# Stepwise swaps in a nanobody against an Absicoccus thioredoxin family protein

The target was a thioredoxin family protein from Absicoccus: MKPVHTNEDYVKAMLQDSISVFLFTGFGCSDCVGMDTIIAHIQPKFANVSFYKVERDELSDLCRDLGVMSVPSFIAYRDGHEISRYVTPFRKTEQEVMDYVAMTVEKEYGNAKI

The starting binder, a nanobody numbered sequentially along its chain: EVQLVESGGGLVQAGGSLRLSCAASGSVSNIYAIGWYRQAPGKQRVVVASIYSFGYLAYSNSVKGRFTISRDNAKNTVYLQMNSLKPEDTAVYYCWLQKRGGEQYWGQGTQVTVSS

Every structure and every effect on binding below was computed, and none was measured.

## Step 1: Q98R and G102P

On this prediction, Q98R with G102P would make binding far weaker. Both positions lay in the binder's CDR3, where Gln98 had grazed target Leu66 and Gly102 had brushed target Asp65, Leu66 and Gly67. The variant could not be placed reliably on the target. Such faint contacts explained little, though a rigid proline or a long, charged arginine may have disturbed the loop. The starting design remained the running best.

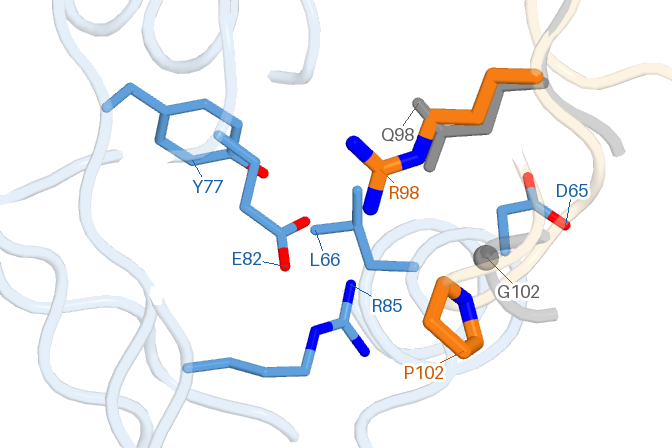
Q98R and G102P on the earlier pose, with old side chains gray, new ones orange, and target Asp65, Leu66, Tyr77, Glu82 and Arg85 blue. Dashes in these pictures mark polar contacts in a single prediction; the text counts only contacts that most of the models share.

## Step 2: Y56G and G101D

With Y56G and G101D, affinity for the target was expected to increase greatly. In CDR2, Tyr56 had rested against target Glu8, Val11 and Lys12, whereas Gly56 only skimmed Val11. In CDR3, Gly101 had shared a backbone hydrogen bond with target Asp65, and Asp101 found no lasting partner.

The binder also shifted. Its CDR1 Tyr32 left target Asp65, settled against Tyr77 and formed hydrogen bonds to Tyr77 and Glu82. Framework Tyr37 lost its hydrogen bond to the backbone of target Gly80 and its contact with His81. Since both swapped positions lost contacts, the gain probably came from the new pose, though neither swap could be credited alone. Both were carried forward in the new running best.

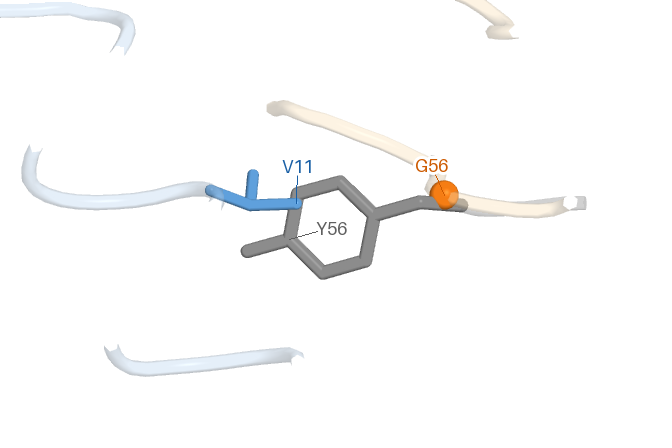
Y56G beside target Val11, with the old binder laid onto the new pose.

## Step 3: Y32N and Q98H

Here Y32N and Q98H sharply lowered predicted binding. In the running best, binder Tyr32 hydrogen-bonded to target Tyr77 and Glu82, and binder Gln98 to the backbone of that same glutamate. The variant had no dependable pose. Asparagine and histidine can both form hydrogen bonds, but may have lacked the reach or geometry for these. Neither swap was kept.

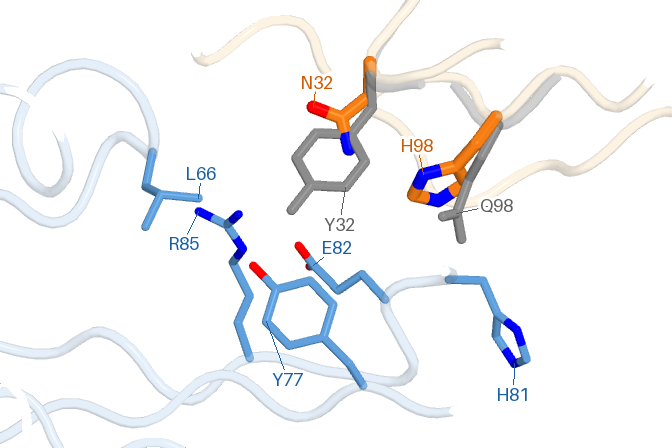
Y32N and Q98H on the earlier pose, near target Tyr77, His81 and Glu82.

## Step 4: Y32I and F54M

As modelled, Y32I with F54M would make binding much weaker. Isoleucine had no polar group to replace the bonds from binder Tyr32 to target Tyr77 and Glu82. In CDR2, Phe54 had covered a largely hydrophobic patch of target Tyr10, Val11, Met14, Leu62, Asp65 and Leu66, which flexible methionine may have filled less well than a flat ring. The variant's placement was uncertain, and the running best stood.

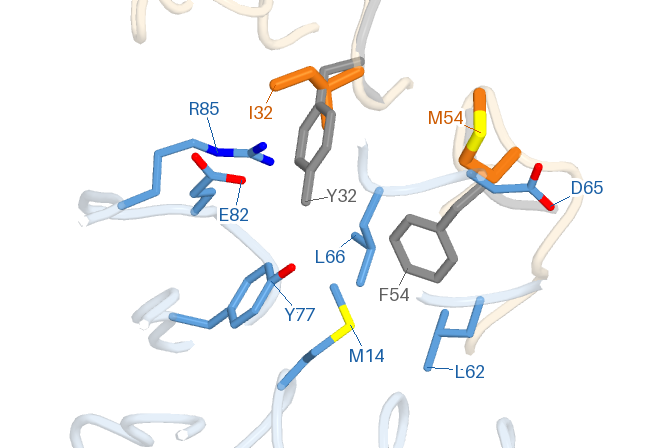
Y32I and F54M on the earlier pose, with target Met14, Leu62, Leu66, Tyr77 and Glu82.

## Step 5: Y52G and Y59W

After Y52G and Y59W, both in CDR2, affinity was predicted to decrease steeply. Binder Tyr52 had leaned on target Met14 and hydrogen-bonded to the backbone of Gly80, while binder Tyr59 had only just reached target Leu15. No clear binding mode emerged. Stripping the side chain from position 52 seemed the likelier cause, although the bulkier Trp59 could have contributed. Both swaps were dropped.

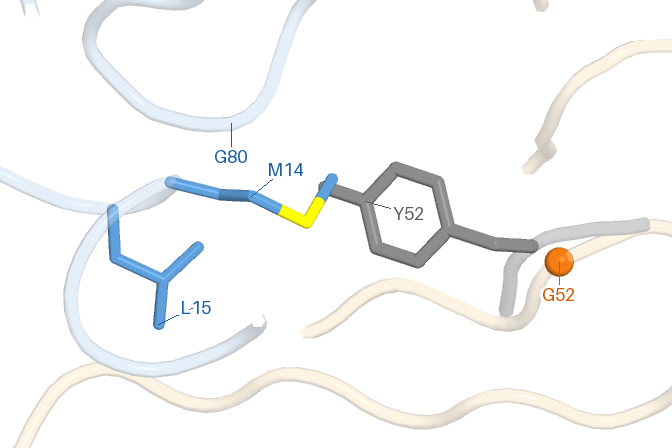
Y52G on the earlier pose, beside target Met14, Leu15 and Gly80.

## Step 6: Y52K and Q98N

Here Y52K and Q98N lowered computed binding by a wide margin. Lysine brought a charge to where the binder's Tyr52 ring had met the nonpolar target Met14. Asparagine kept the amide of binder Gln98 but was one carbon shorter, perhaps too short to reach the backbone of target Glu82. The new contacts could not be established, and the running best was unchanged.

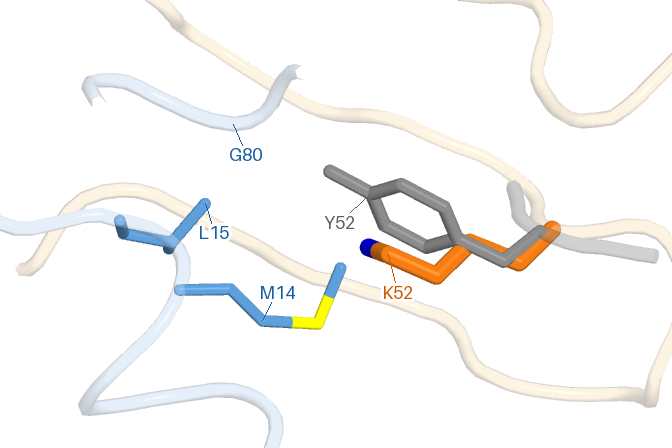
Y52K on the earlier pose, beside target Met14, Leu15 and Gly80.

## Step 7: Y32W and Q98K

On this prediction, Y32W with Q98K would leave binding far weaker. Both original binder residues had hydrogen-bonded to target Glu82, and the variant gave no trustworthy pose. Tryptophan kept position 32 aromatic, but was larger and lacked the hydroxyl that lets tyrosine both donate and accept a hydrogen bond. Lysine might seem a match for glutamate, yet the bond from Gln98 had been to the backbone, where geometry may have mattered more than charge. The pair was set aside.

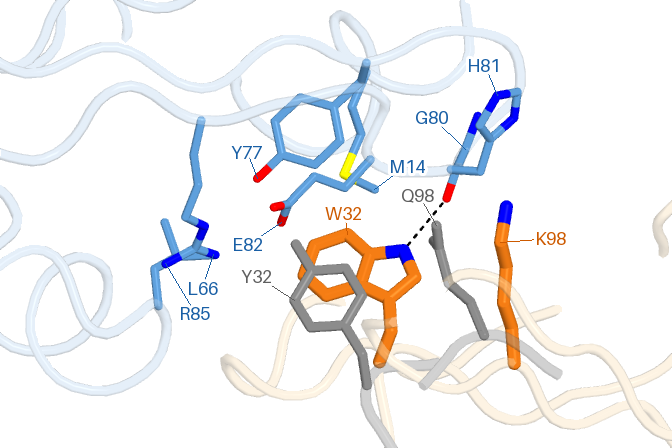
Y32W and Q98K with target Tyr77, Gly80, His81, Glu82 and Arg85.

## Step 8: Y52G and F54Y

With Y52G and F54Y, affinity was expected to fall a long way. Glycine again removed the binder side chain that had met target Met14 and Gly80. Tyr54 retained a ring but added a hydroxyl, which could be costly to bury near target Leu62 and Leu66. The binder's position was unresolved, and since Y52G had also featured in the loss at step 5, F54Y could not be judged separately. The running best held.

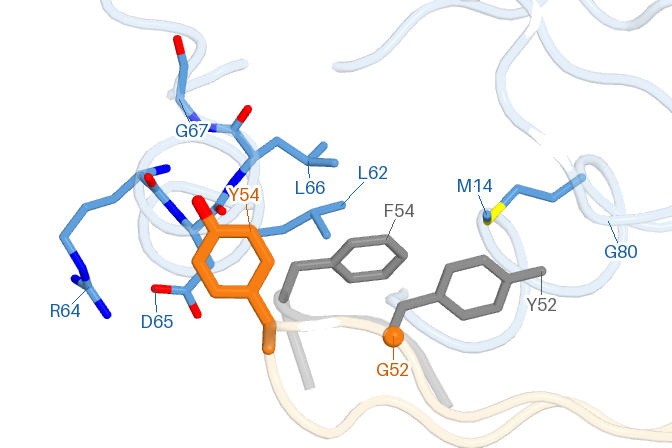
Y52G and F54Y on the earlier pose, with target Met14, Leu62, Asp65, Leu66 and Gly80.

## Step 9: W96Q and Q98N

Here the CDR3 swaps W96Q and Q98N greatly reduced modelled binding. Binder Trp96 had lain against target His81, next to the bond between binder Gln98 and target Glu82. The variant had no convincing placement. Losing the broad indole ring while shortening the amide may have loosened the hold on this target strand. Neither swap went forward.

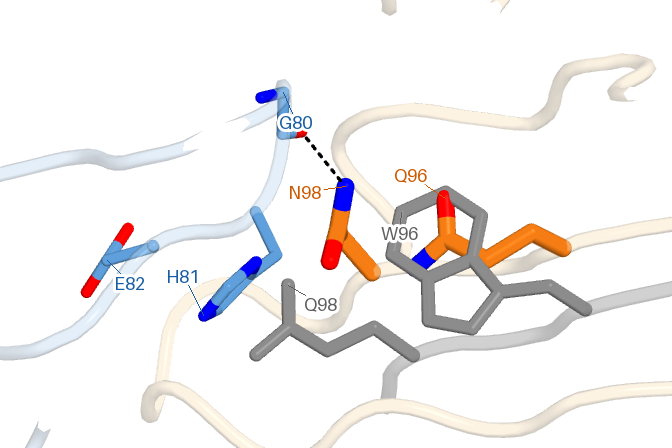
W96Q and Q98N beside target Gly80, His81 and Glu82.

## Step 10: Q98R and Q104S

By this calculation, Q98R with Q104S would make binding much weaker. In CDR3, Gln104 had rested on target His81 and Gln98 had bonded to the backbone of target Glu82. Serine was possibly too small for the first role and arginine too long for the second, but no reliable pose was available to show it. The running best stayed in place.

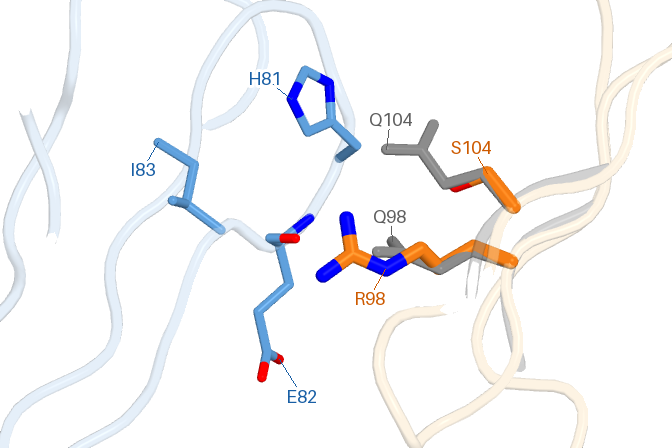
Q98R and Q104S on the earlier pose, along target His81, Glu82 and Ile83.

## Step 11: Q98K and D101G

Given Q98K and D101G, affinity was predicted to drop heavily. D101G restored the starting residue at a binder position with no stable target contact, while Q98K removed the amide bonded to target Glu82. The resulting complex was poorly defined. The lost bond offered the simpler explanation, but Asp101 might have supported the loop's shape without touching the target. The running best kept Gln98 and Asp101.

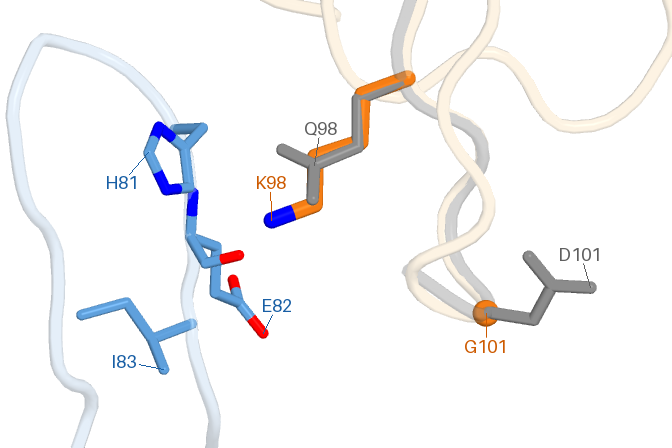
Q98K and D101G on the earlier pose, with target His81, Glu82 and Ile83.

## Step 12: A58V and Q98V

Here A58V and Q98V cut predicted binding severely. In CDR2, Ala58 had sat against target Leu15, and branched valine may have crowded a spot suited to a methyl group. At binder position 98, valine had no side-chain group able to bond to the backbone of target Glu82. The variant could not be positioned with any certainty and was discarded.

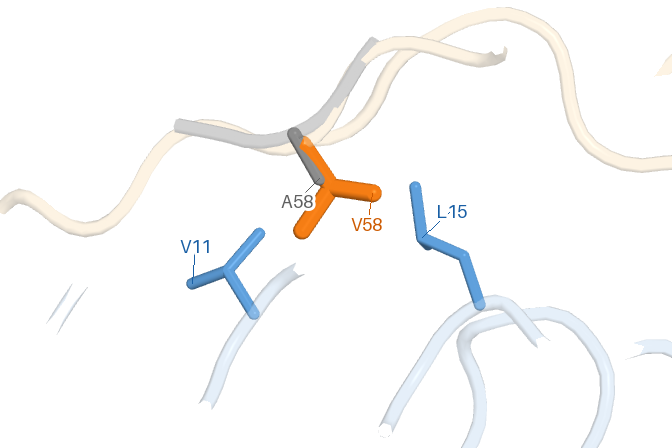
A58V on the earlier pose, beside target Val11 and Leu15.

## Step 13: A58V and Q104L

On this prediction, A58V with Q104L would weaken binding greatly. Binder Ala58 and Gln104 had contacted target Leu15 and His81 respectively, and the pose became doubtful even with Gln98 intact. A second loss involving Val58 fitted the idea of crowding, though nonpolar leucine may also have been a poor neighbour for the histidine. The running best was retained.

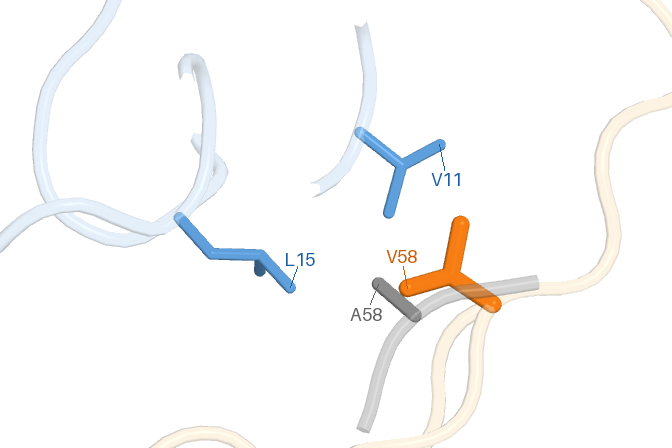
A58V with target Val11 and Leu15.

## Step 14: Y32K and Q98R

With Y32K and Q98R, affinity was expected to decrease sharply. Two positive side chains replaced the binder's neutral hydrogen-bonding partners for target Glu82, and the ring that had lain against Tyr77 and Glu82 was gone. No settled pose resulted. Opposite charge apparently did not substitute for those contacts, perhaps partly because target Arg85 lay nearby. Both swaps were left behind.

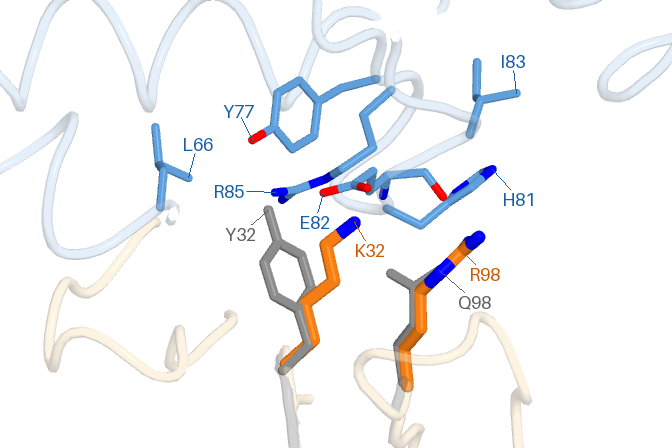
Y32K and Q98R on the earlier pose, near target Tyr77, His81, Glu82 and Arg85.

## Step 15: F54R and Q104D

Here F54R and Q104D strongly lowered computed binding. Binder Phe54 had nestled among target residues including Val11, Met14, Leu62 and Leu66, where burying an arginine would probably be costly. Aspartate shortened and charged the binder side chain that had met target His81. The variant's contacts remained unclear, and the running best did not change.

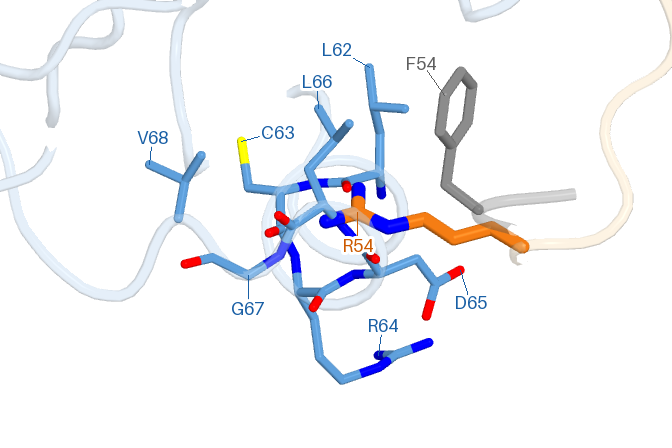
F54R on the earlier pose, beside target Leu62, Arg64, Asp65 and Leu66.

## Step 16: Y52F and Q98K

As modelled, Y52F with Q98K would make binding far weaker. Binder Phe52 kept a ring for target Met14 but lacked a hydroxyl for the backbone of Gly80, and binder Lys98 replaced the amide bonded to target Glu82. No credible placement was found. Because Q98K had appeared in other large losses, the value of the hydroxyl alone stayed open. Neither swap was adopted.

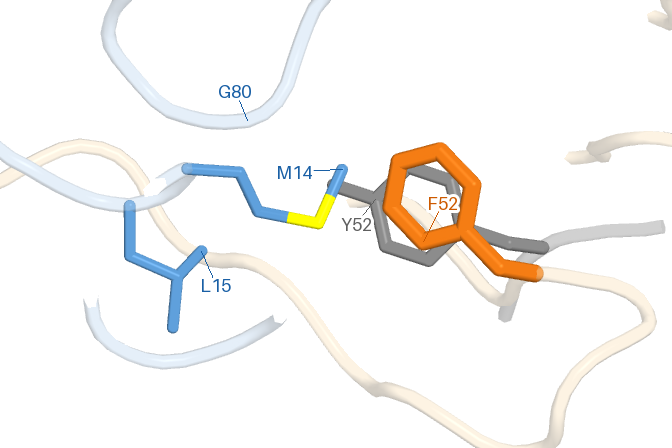
Y52F beside target Met14, Leu15 and Gly80.

## Step 17: F54W and G56W

With F54W and G56W, affinity for the target was predicted to increase. Binder Trp54 kept the phenylalanine's contacts with target Met14, Leu62, Asp65 and Leu66 but gave up Tyr10 and Val11. Binder Trp56 covered those two along with target Asn7 and Leu62, where glycine had only skimmed Val11.

The two indole rings probably buried more of this helical surface, though their separate shares were unknown. A large ring at position 56 did not contradict step 2, since Tyr56 had belonged to a different pose with partly different neighbours. Both swaps entered the running best.

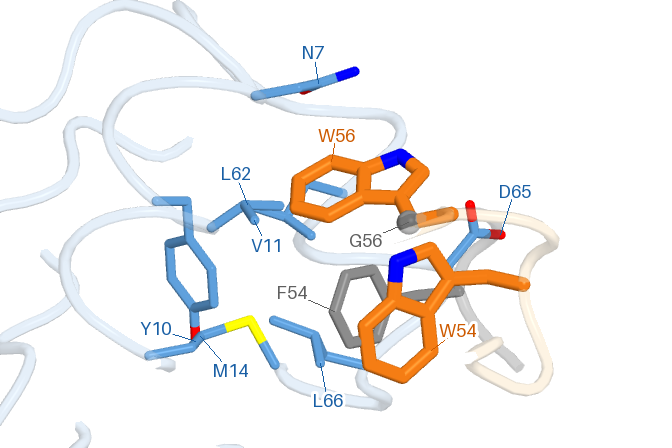
F54W and G56W with target Asn7, Tyr10, Val11, Met14, Leu62, Asp65 and Leu66.

## The final design

The best design overall came from step 17: EVQLVESGGGLVQAGGSLRLSCAASGSVSNIYAIGWYRQAPGKQRVVVASIYSWGWLAYSNSVKGRFTISRDNAKNTVYLQMNSLKPEDTAVYYCWLQKRDGEQYWGQGTQVTVSS

It differed from the start by F54W, Y56W and G101D. Its predicted binding was far better than that of the starting design, and its interface was modelled with confidence.

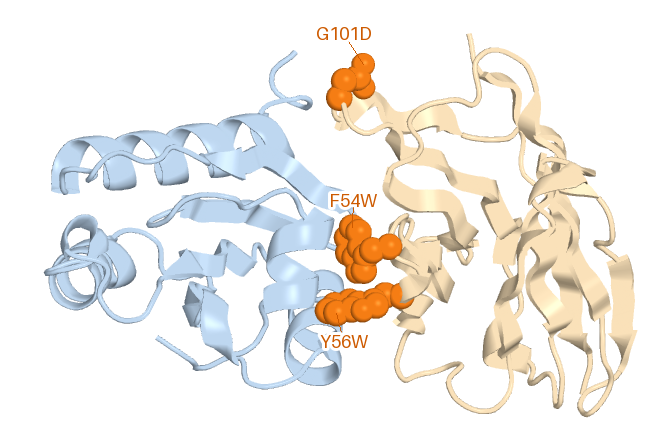
The whole final complex, with the target pale blue, the binder pale orange, and the F54W, Y56W and G101D side chains as orange spheres.

## What this target wanted from a binder

The predictions favored large aromatic side chains in CDR2 over the target's helical patch around Tyr10, Val11, Met14, Leu62 and Leu66, with tryptophans at binder positions 54 and 56 faring best. Nearby, the binder's small Ala58 and framework Val47 met target Leu15.

Along target Tyr77 to Glu82, they favored neutral hydrogen-bonding side chains. Binder Tyr32 bonded to target Tyr77 and Glu82, while binder Tyr37, Tyr52 and Gln98 bonded to the target backbone at Asp79, Gly80 and Glu82 respectively. The Tyr52 ring also covered target Met14, and binder Trp96 and Gln104 rested on target His81. Binder Asp101 stayed without an evident contact.

The predictions argued against positive charges at binder positions 32, 52, 54 and 98, against removing the rings at 52 and 96, and against valine at 58. Every variant that replaced Tyr32, Tyr52, Gln98 or Gln104 fared far worse, even with a similar residue. All swaps came in pairs, however, so these preferences were inferred from combinations, and none was established for a single position.